A nanobody against 7,8-dihydroneopterin aldolase

The surface covered by the nanobody was mostly helical, with alanines and a leucine lying among charged lysine, glutamate and arginine side chains. It belonged to bacterial 7,8-dihydroneopterin aldolase, an enzyme of folate synthesis.

Target sequence: MDRIELRGMSFQGRHGARPAEHEHAQEFKVDLDIEADLRPAGESDDLADTVDYTKARAAAREVIEGTSMNLLEGLAAAIAERVLSLPRVEAVSVRVAKRPASMQPIEAAAVRIRRTRA

Starting nanobody: QVQLVESGGGLVQAGGSLRLSCAASGFRFRVFNMGWYRQAPGKQRELVAAISLSGKTKYADFVEGRFTISRGNAKNTVYLQMNSLSVEDTAVYYCATDPFLWTEDDAYYWGQGTQVTVSS

This is the structural model for those sequences.
């Protein structure tokens, strides 16, 4: 399946299993692979025929900045559901990562999921 | 399946009030932005009010403080309280998911609409 890739998005959010993590913003990184048939857009050169990745970026930002969740799995699932709501999206893979200082020498903790349109 | 079902429309005299409700199902309501749009005969559909997943609100300039959008996440319902109605508010009102509150983009999921008619 053809895909659109968004890599290295970074947003500030308040998420985690500890109460202190909900009081202080920290950086979360998001990667998306958006599966859709891209042949129509390749033929037409028309934005209406593809997936608007700026909307996918907005969905990721809104979930990270606007919710308060305990688990990276929850963030990833919410972003996936929002991106699947966009026209022409058939599946999405979402990676959400954070860099908790309390987990050194680990550079990041991340969850990656894939969800399909039902 | 995603479903958005509007209710609460009807005929009301100018100066009156109505409360619209939109019951949502088939998606995780808490993580979506929601909006109310309207379309009068012969006009383009326009945003009336929107509420983000975090509770931030936005209103069209023509609302002028008369309407209030709210959401009940426990009931998967979004509301529009409309006060001080005028004939210009006559339209079909649509509930929609609006993932891009701060852009001009259309919502992806739409209800079938509820008629609001304001008589002088």
């Amino acid at each position: 399946m053809d895909r659109i890739e968004l890599r290295g998005m970074s947003f500030q959010g308040r998420h985690g299993a500890r109460p202190a993590e909900h009081e202080h913003a920290q950086e979360f990184k998001v990667d998306l692979d958006i599966e859709a048939d891209l042949r129509p857009a390749g033929e037409s050169d028309d934005l209406a025929d593809t997936v608007d990745y700026t909307k996918a970026r907005a969905a990721a930002r809104e979930v990270i900045e606007g919710t308060s969740m305990n688990l990276l799995e929850g963030l990833a699932a919410a972003i996936a559901e929002r991106v699947l709501s966009l026209p022409r999206v058939e599946a999405v893979s979402v990676r959400v990562a954070k860099r908790p200082a309390s987990m050194q020498p680990i550079e990041a903790a991340a969850v990656r999921i894939r969800r399909t349109r039902a | 399946q995603v479903q958005l079902v509007e209710s609460g429309g009807g005929l009301v005299q100018a100066g009156g009030s109505l409360r619209l409700s939109c019951a949502a199902s088939g998606f995780r309501f808490r993580v979506f932005n929601m909006g109310w749009y309207r379309q009068a005969p012969g006009k383009q559909r326009e945003l009336v009010a929107a509420i983000s997943l975090s509770g931030k609100t936005k209103y069209a300039d023509f609302v002028e403080g008369r309407f209030t959008i709210s959401r009940g996440n426990a009931k998967n319902t979004v509301y529009l309280q409309m006060n001080s109605l005028s004939v210009e508010d006559t339209a079909v009102y649509y509930c929609a998911t609006d993932p891009f509150l701060w852009t001009e983009d259309d919502a992806y999921y739409w209800g079938q609409g509820t008629q609001v008619t304001v008589s002088s």

All structures and binding outcomes were computed predictions, and none was measured. Numbering ran sequentially along each chain, without an antibody scheme. Each round mutated the parent sequence, meaning the best nanobody so far, initially the starting one. Binder positions 27 to 33 lay in the CDR1 loop, 53 and 54 in CDR2, and 98 to 109 in CDR3.

Round 1 introduced Leu53Tyr + Phe100Trp + Tyr109Thr. Leu53 had rested against target Glu62 and Gly66, Phe100 against target Lys55, Ala58 and Leu86, and Tyr109 against target Ser85. Relative to the parent sequence, the mutations greatly weakened the predicted association. No reliable pose emerged. The larger rings may have crowded the helical surface, though no single mutation could be blamed.

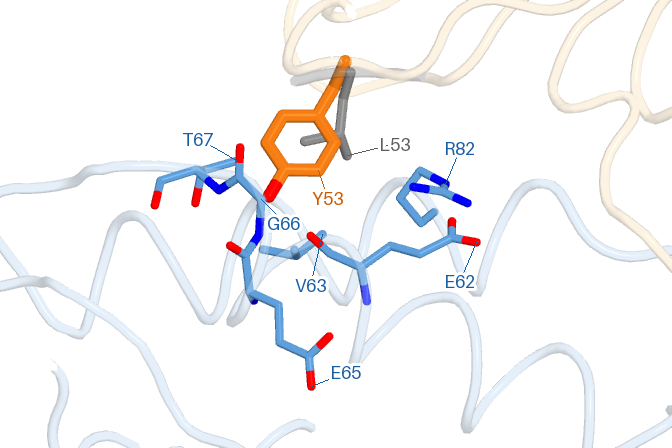
Leu53Tyr laid onto the parent's pose near target Glu62 and Gly66, with the old side chain gray, the new one orange and target residues blue. The close-ups each come from a single predicted structure, whose polar contacts are dashed; the description keeps to bonds found in a majority of the models.

Round 2 tried Pro99Ile + Asp105Asn + Tyr108Gly. Pro99 had made a backbone hydrogen bond to target Arg82, Asp105 had no lasting contact, and Tyr108 had covered target Ser85, Leu86 and Pro87. In the model, this mutant looked like a wash. Ile99 kept the bond and reached target Lys55 and Leu86, perhaps compensating for Gly108, which only grazed target Ser85.

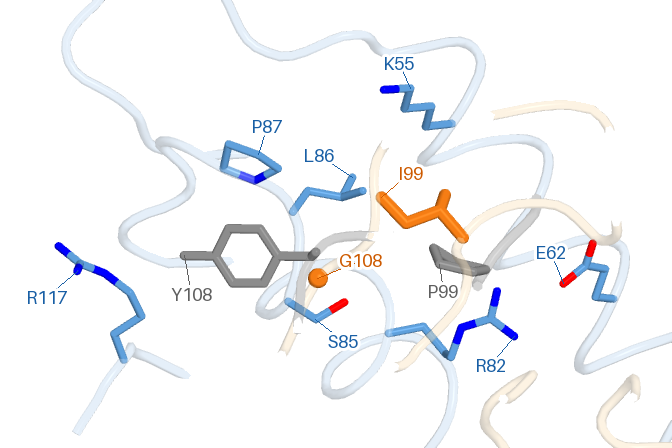
Pro99Ile and Tyr108Gly with target Lys55, Arg82, Ser85 and Leu86.

Round 3 paired Phe100Asp + Asp105Asn, replacing the ring beside target Lys55, Ala58 and Leu86 and a residue with no steady partner. Against the parent sequence, predicted binding came out equivalent. Asp100 formed a salt bridge with target Lys55, so charge pairing apparently made up for lost nonpolar packing.

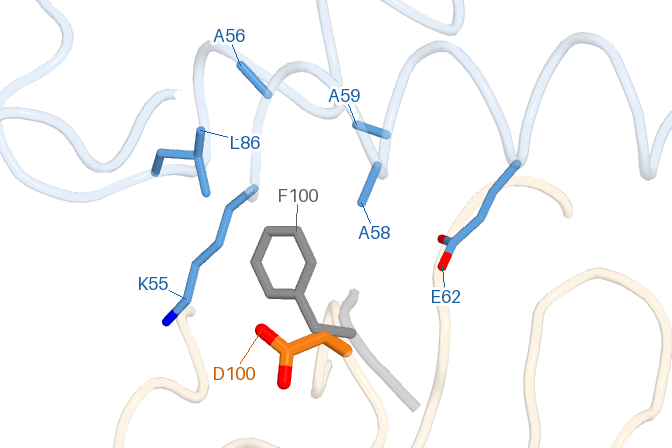
Phe100Asp beside target Lys55, Ala58 and Leu86.

Round 4 combined Val31Ile + Phe32Leu + Phe100Lys. Val31 had touched target Ala78 and made a backbone hydrogen bond to target Arg82. Phe32 had lain across target Glu81, Arg82 and Ser85, and Phe100 beside target Lys55. The variant was expected to bind far less avidly than the parent sequence. Its placement was uncertain, but Lys100 may have repelled target Lys55 while two aromatic faces were lost.

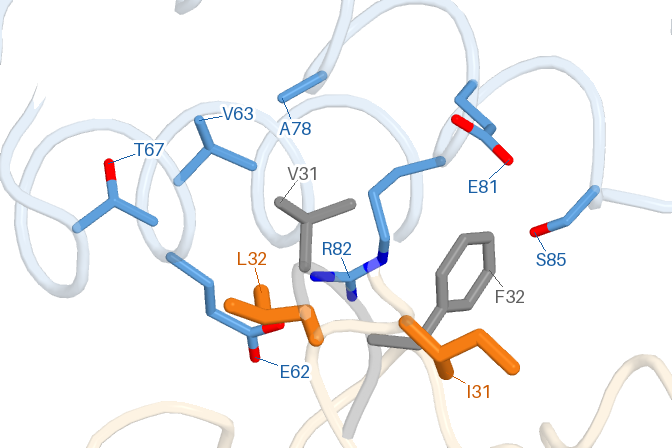
Val31Ile and Phe32Leu overlaid on the parent's pose, near target Ala78, Glu81 and Arg82.

Round 5 made Phe32Thr + Phe100Ser, exchanging the rings that had met target Arg82 and Leu86, respectively. With these introduced, the modelled complex was much weaker and had no dependable geometry. Small hydroxyl-bearing side chains probably buried too little surface to replace two phenylalanines.

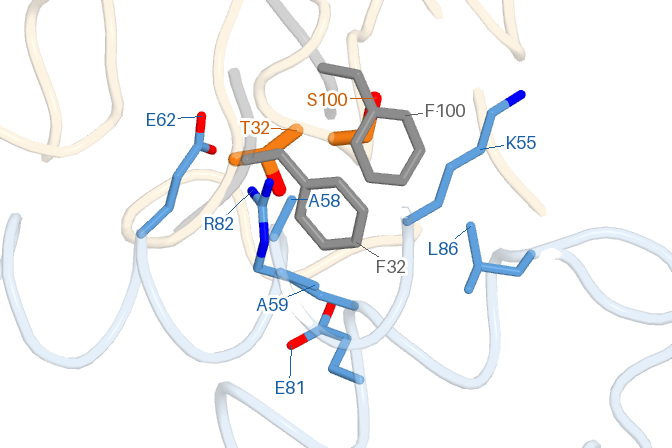
Phe32Thr and Phe100Ser with target Lys55, Glu81, Arg82 and Leu86.

Round 6 tested Leu53Gln + Asp105Gln. Only Leu53 had held steady contacts, with target Glu62 and Gly66. The computed verdict was strongly destabilizing for binding, and the nanobody could not be placed reliably. Since position 105 had tolerated change before, the likelier cause was a polar amide replacing leucine over the target's glycine.

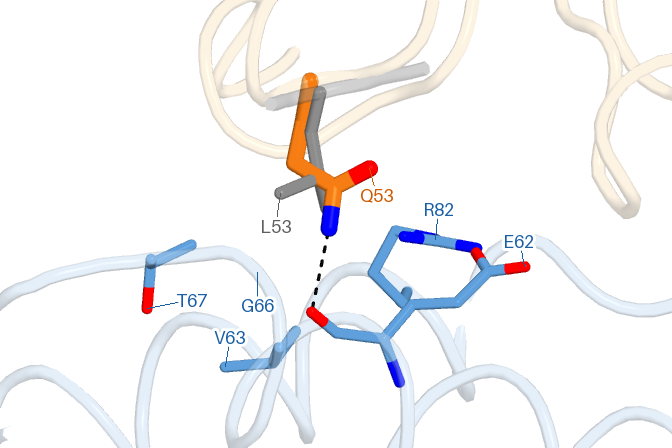
Leu53Gln near target Glu62, Val63 and Gly66.

Round 7 brought Leu53Asp + Phe100Trp + Tyr109Pro, at positions that had touched target Glu62, Leu86 and Ser85, respectively. The predicted association fell far below that of the parent sequence, leaving no trustworthy contacts. Asp53 could have repelled target Glu62, and proline could have distorted the base of CDR3.

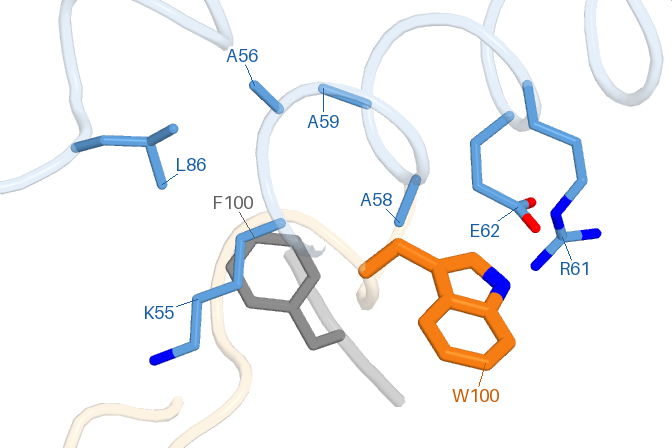
Phe100Trp beside target Lys55, Ala58 and Leu86.

Round 8 introduced Arg28Trp + Phe32Arg + Tyr108Leu. Arg28 had held target Glu81 through a salt bridge and a backbone hydrogen bond, while Phe32 and Tyr108 had both met target Ser85 and its neighbors. The prediction looked like a draw. Trp28 kept the backbone bond and spread over target Met69, Ala77, Ala78 and Glu81, Arg32 took over the salt bridge, and Leu108 retained only target Ser85. Gains and losses seemed to cancel.

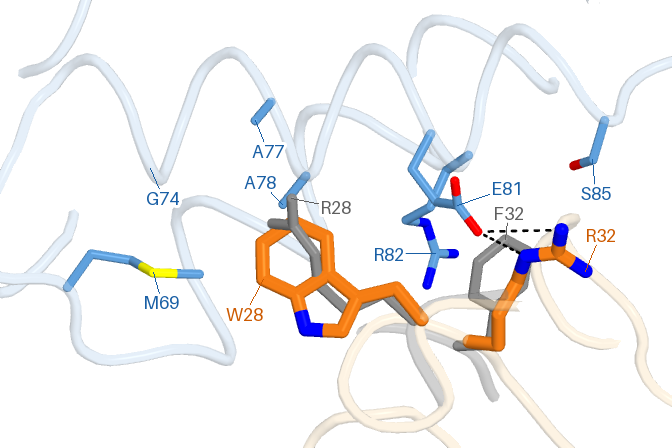
Arg28Trp and Phe32Arg with target Met69, Ala78 and Glu81.

Round 9 tried Phe27Glu + Arg28Asn + Tyr109Phe. Phe27 had brushed target Glu81, Arg28 had paired with its charge, and Tyr109 had leaned on target Ser85. Against the parent sequence, computed binding was far worse, with no settled pose. Removing a positive charge and adding a negative one near that glutamate plausibly caused repulsion.

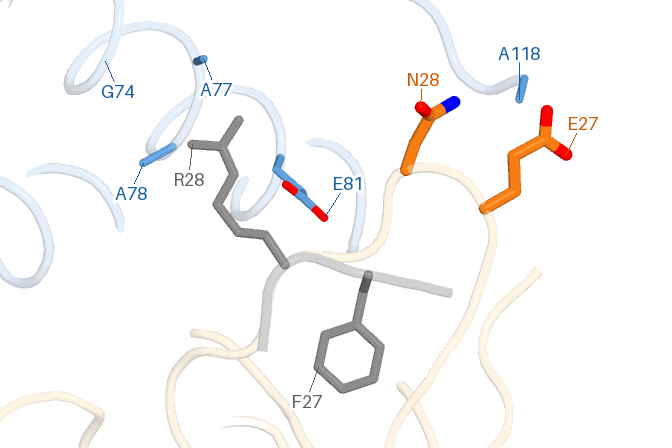
Phe27Glu and Arg28Asn superimposed on the parent's pose, near target Ala78 and Glu81.

Round 10 paired Phe32Tyr + Tyr108Leu. Phe32 had covered target Glu81, Arg82 and Ser85, and Tyr108 target Ser85 through Pro87. The variant was predicted to bind much less avidly than the parent sequence, and its orientation was unresolved. Leu108 had been tolerated in round 8, which cast suspicion on the added hydroxyl of Tyr32, although the accompanying mutations differed.

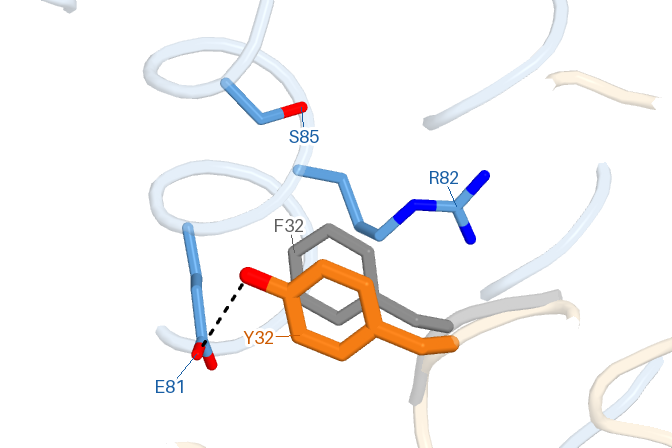
Phe32Tyr beside target Glu81, Arg82 and Ser85.

Round 11 made Leu53His + Tyr108Ser, changing the leucine on target Glu62 and Gly66 and the ring on target Ser85 through Pro87. With both in place, the predicted complex was far weaker and lacked a credible arrangement. The polar replacements may have loosened two separate patches at once.

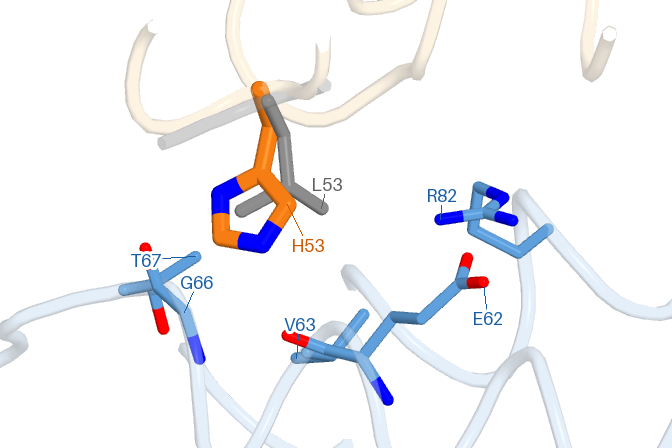
Leu53His laid onto the parent's pose near target Glu62 and Gly66.

Round 12 tested Arg28Lys + Asp105Ser. Arg28 had bridged to target Glu81, whereas Asp105 had no regular partner. The modelled verdict was neutral for binding. Lys28 kept only the backbone hydrogen bond, and binder Val31 gained packing against target Arg82, suggesting that the salt bridge was dispensable.

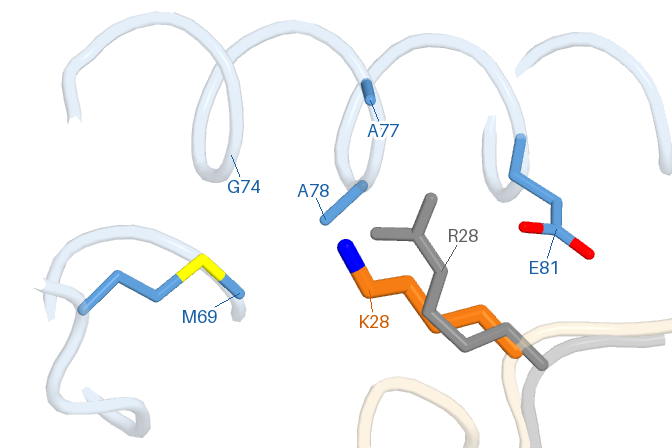
Arg28Lys near target Ala77, Ala78 and Glu81.

Round 13 combined Phe32Thr + Pro99Gly + Asp105Gly. The Phe32 ring and Pro99 backbone had both engaged target Arg82, while Asp105 had stayed free. Relative to the parent sequence, the computed association weakened sharply, and no pose could be trusted. Loss of the ring, as in round 5, was a plausible cause, and two glycines may also have made CDR3 too flexible.

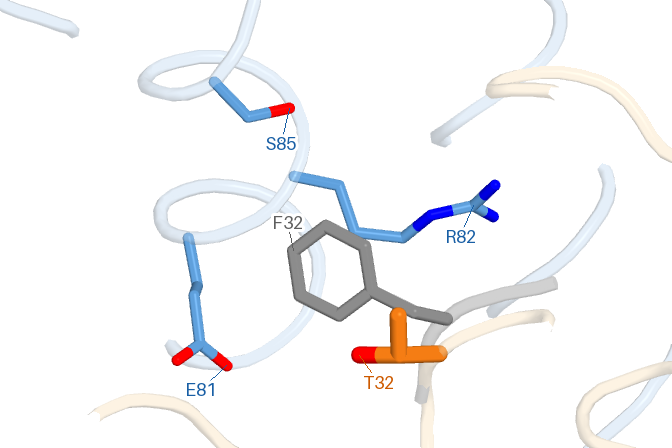
Phe32Thr with target Glu81, Arg82 and Ser85.

Round 14 brought Val31Ile + Pro99Ile + Tyr108Gly. Val31 had touched target Ala78, both it and Pro99 had bonded to target Arg82, and Tyr108 had covered target Ser85 through Pro87. As modelled, the mutant looked no better or worse. Ile31 added packing against target Glu81 and Arg82, and Ile99 against target Leu86, but Gly108 scarcely reached target Ser85. Losing the tyrosine may have offset the gains.

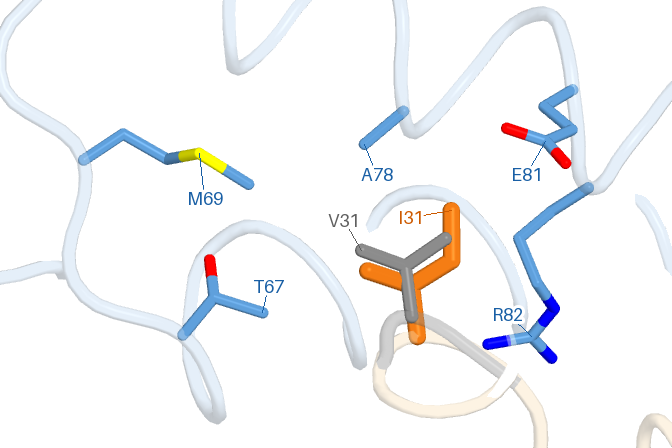
Val31Ile beside target Ala78, Glu81 and Arg82.

Round 15 tried Val31Ile + Pro99Ile + Asp105Asn, changing the same two partners of target Arg82 and the unengaged aspartate. Against the parent sequence, predicted binding came out better, and all three mutations were carried forward. Ile31 again lay against target Ala78, Glu81 and Arg82 and kept its backbone bond. Ile99 only skimmed target Arg82, Asn105 found no steady partner, and binder Tyr108 lost its contact with target Ser85. Comparison with rounds 2 and 14 suggested that the extra carbon of Ile31 helped when Tyr108 remained, though no mutation was isolated.

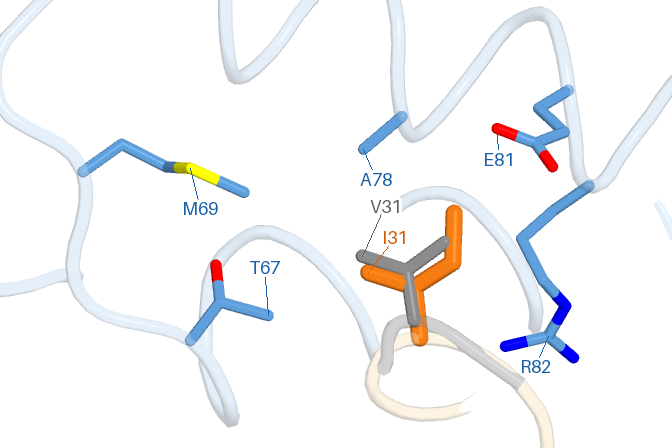
Val31Ile with target Met69, Ala78, Glu81 and Arg82.

Round 16 applied Ile31Tyr + Asn33Asp to the new parent sequence. Ile31 had sat among target Ala78, Glu81 and Arg82, and Asn33 had hydrogen-bonded to target Glu62. The variant was expected to bind far less avidly, and no convincing pose appeared. Tyrosine may have been too bulky, while aspartate would have faced that glutamate with a like charge in place of a hydrogen bond donor.

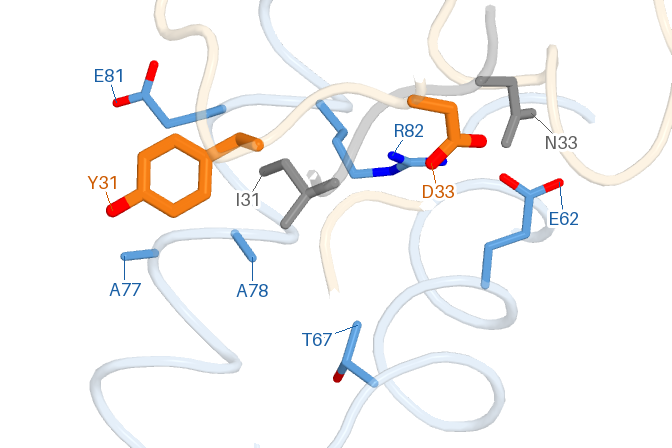
Ile31Tyr and Asn33Asp near target Glu62, Ala78 and Arg82.

Round 17 paired Phe32Trp + Ile99Glu. Phe32 had rested on target Glu81, Arg82 and Ser85, and Ile99 had lightly touched the same arginine. With these mutations, the computed complex was much weaker and its geometry uncertain. The indole may have overfilled the space, or the new carboxylate may have been costly to bury.

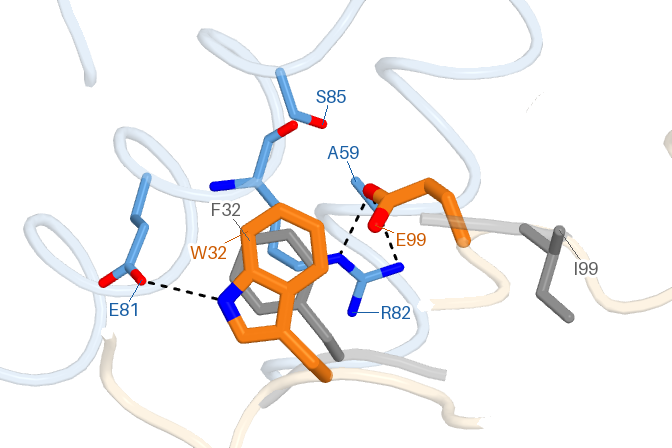
Phe32Trp and Ile99Glu with target Glu81, Arg82 and Ser85.

Round 18 introduced Arg28Thr + Ser54Asn. Arg28 had made its salt bridge and backbone bond to target Glu81, and Ser54 had touched target Gly66. The predicted verdict was stabilizing for binding, and this variant became the parent sequence. Thr28 kept the backbone bond and replaced the salt bridge with a hydrogen bond, while Asn54 stayed on the glycine. Binder Ile99 regained its backbone bond to target Arg82, Phe100 reached that arginine, and binder Leu101 met target Lys55. Binder Phe32 and Phe100 lost target Ser85 and Ala58, respectively. The shorter threonine may have let the loops settle differently, but Asn54 could also have contributed.

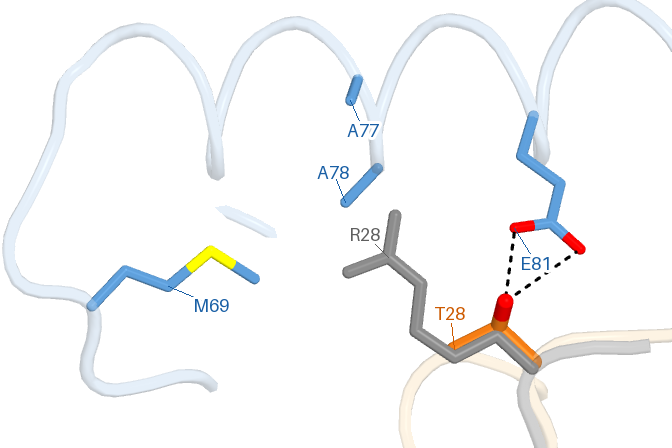
Arg28Thr beside target Ala77, Ala78 and Glu81.

Round 19 tested Thr28Arg + Leu101Asp + Tyr108Trp. Thr28 had hydrogen-bonded to target Glu81, Leu101 had leaned on target Lys55, and Tyr108 had hydrogen-bonded to that lysine while lying against it and target Pro87. Relative to the parent sequence, the predicted association was greatly weakened. Arg28 restored its salt bridge, but Asp101 made no lasting contact and Trp108 kept only target Pro87. Hydrogen bonds from binder Ile99 to target Arg82 and binder Trp102 to target Glu62 also vanished. A loosened CDR3 grip, especially around target Lys55, probably contributed.

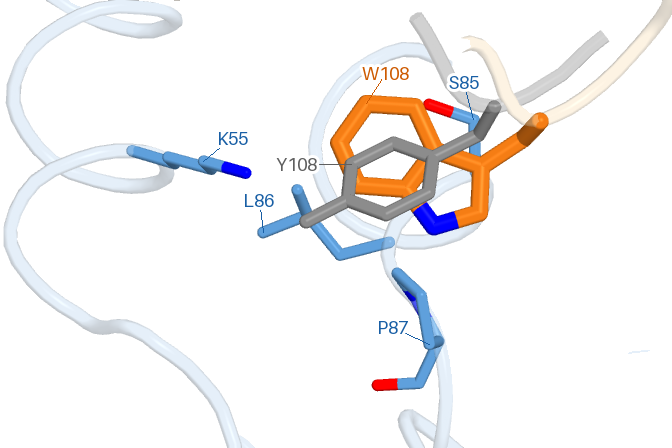
Tyr108Trp near target Lys55, Leu86 and Pro87.

The best design came from round 18. It carried Arg28Thr + Val31Ile + Ser54Asn + Pro99Ile + Asp105Asn and was predicted to bind far better than the starting nanobody, through a confidently modelled interface.

Final nanobody: QVQLVESGGGLVQAGGSLRLSCAASGFTFRIFNMGWYRQAPGKQRELVAAISLNGKTKYADFVEGRFTISRGNAKNTVYLQMNSLSVEDTAVYYCATDIFLWTENDAYYWGQGTQVTVSS

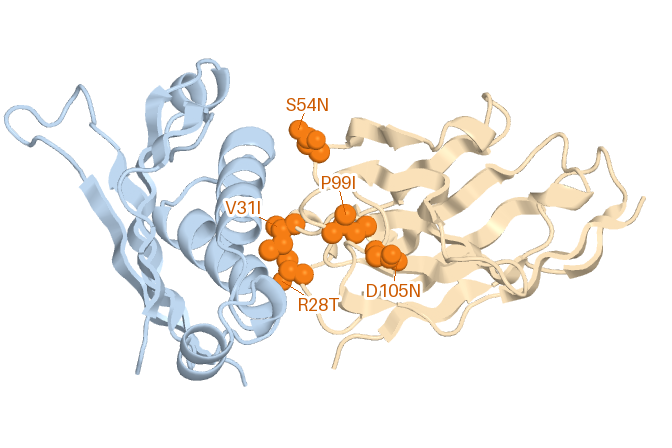
The whole final complex, with the target pale blue, the binder pale orange and side chains differing from the start as orange spheres.

Overall, the predictions favored a binder that gripped target Glu81 and Arg82 through backbone hydrogen bonds from positions 28, 31 and 99. They favored a small hydrogen-bonding threonine at 28, isoleucine at 31 and phenylalanine at 32, where arginine was the only replacement tolerated, in one combination. Around target Glu62 and Gly66, the preferred binder offered a neutral donor at 33, leucine at 53 and a small polar residue at 54. It surrounded target Lys55 with nonpolar Phe100 and Leu101, a salt bridge from Asp106 and a hydrogen bond from Tyr108, although aspartate had also served at 100. Binder position 105 made no steady contact.

The predictions disfavored combinations that replaced binder Leu53, put a smaller side chain or a larger ring at 32, or brought like charges toward target Lys55, Glu62 or Glu81. Because every round changed several residues, each of these preferences remained an inference.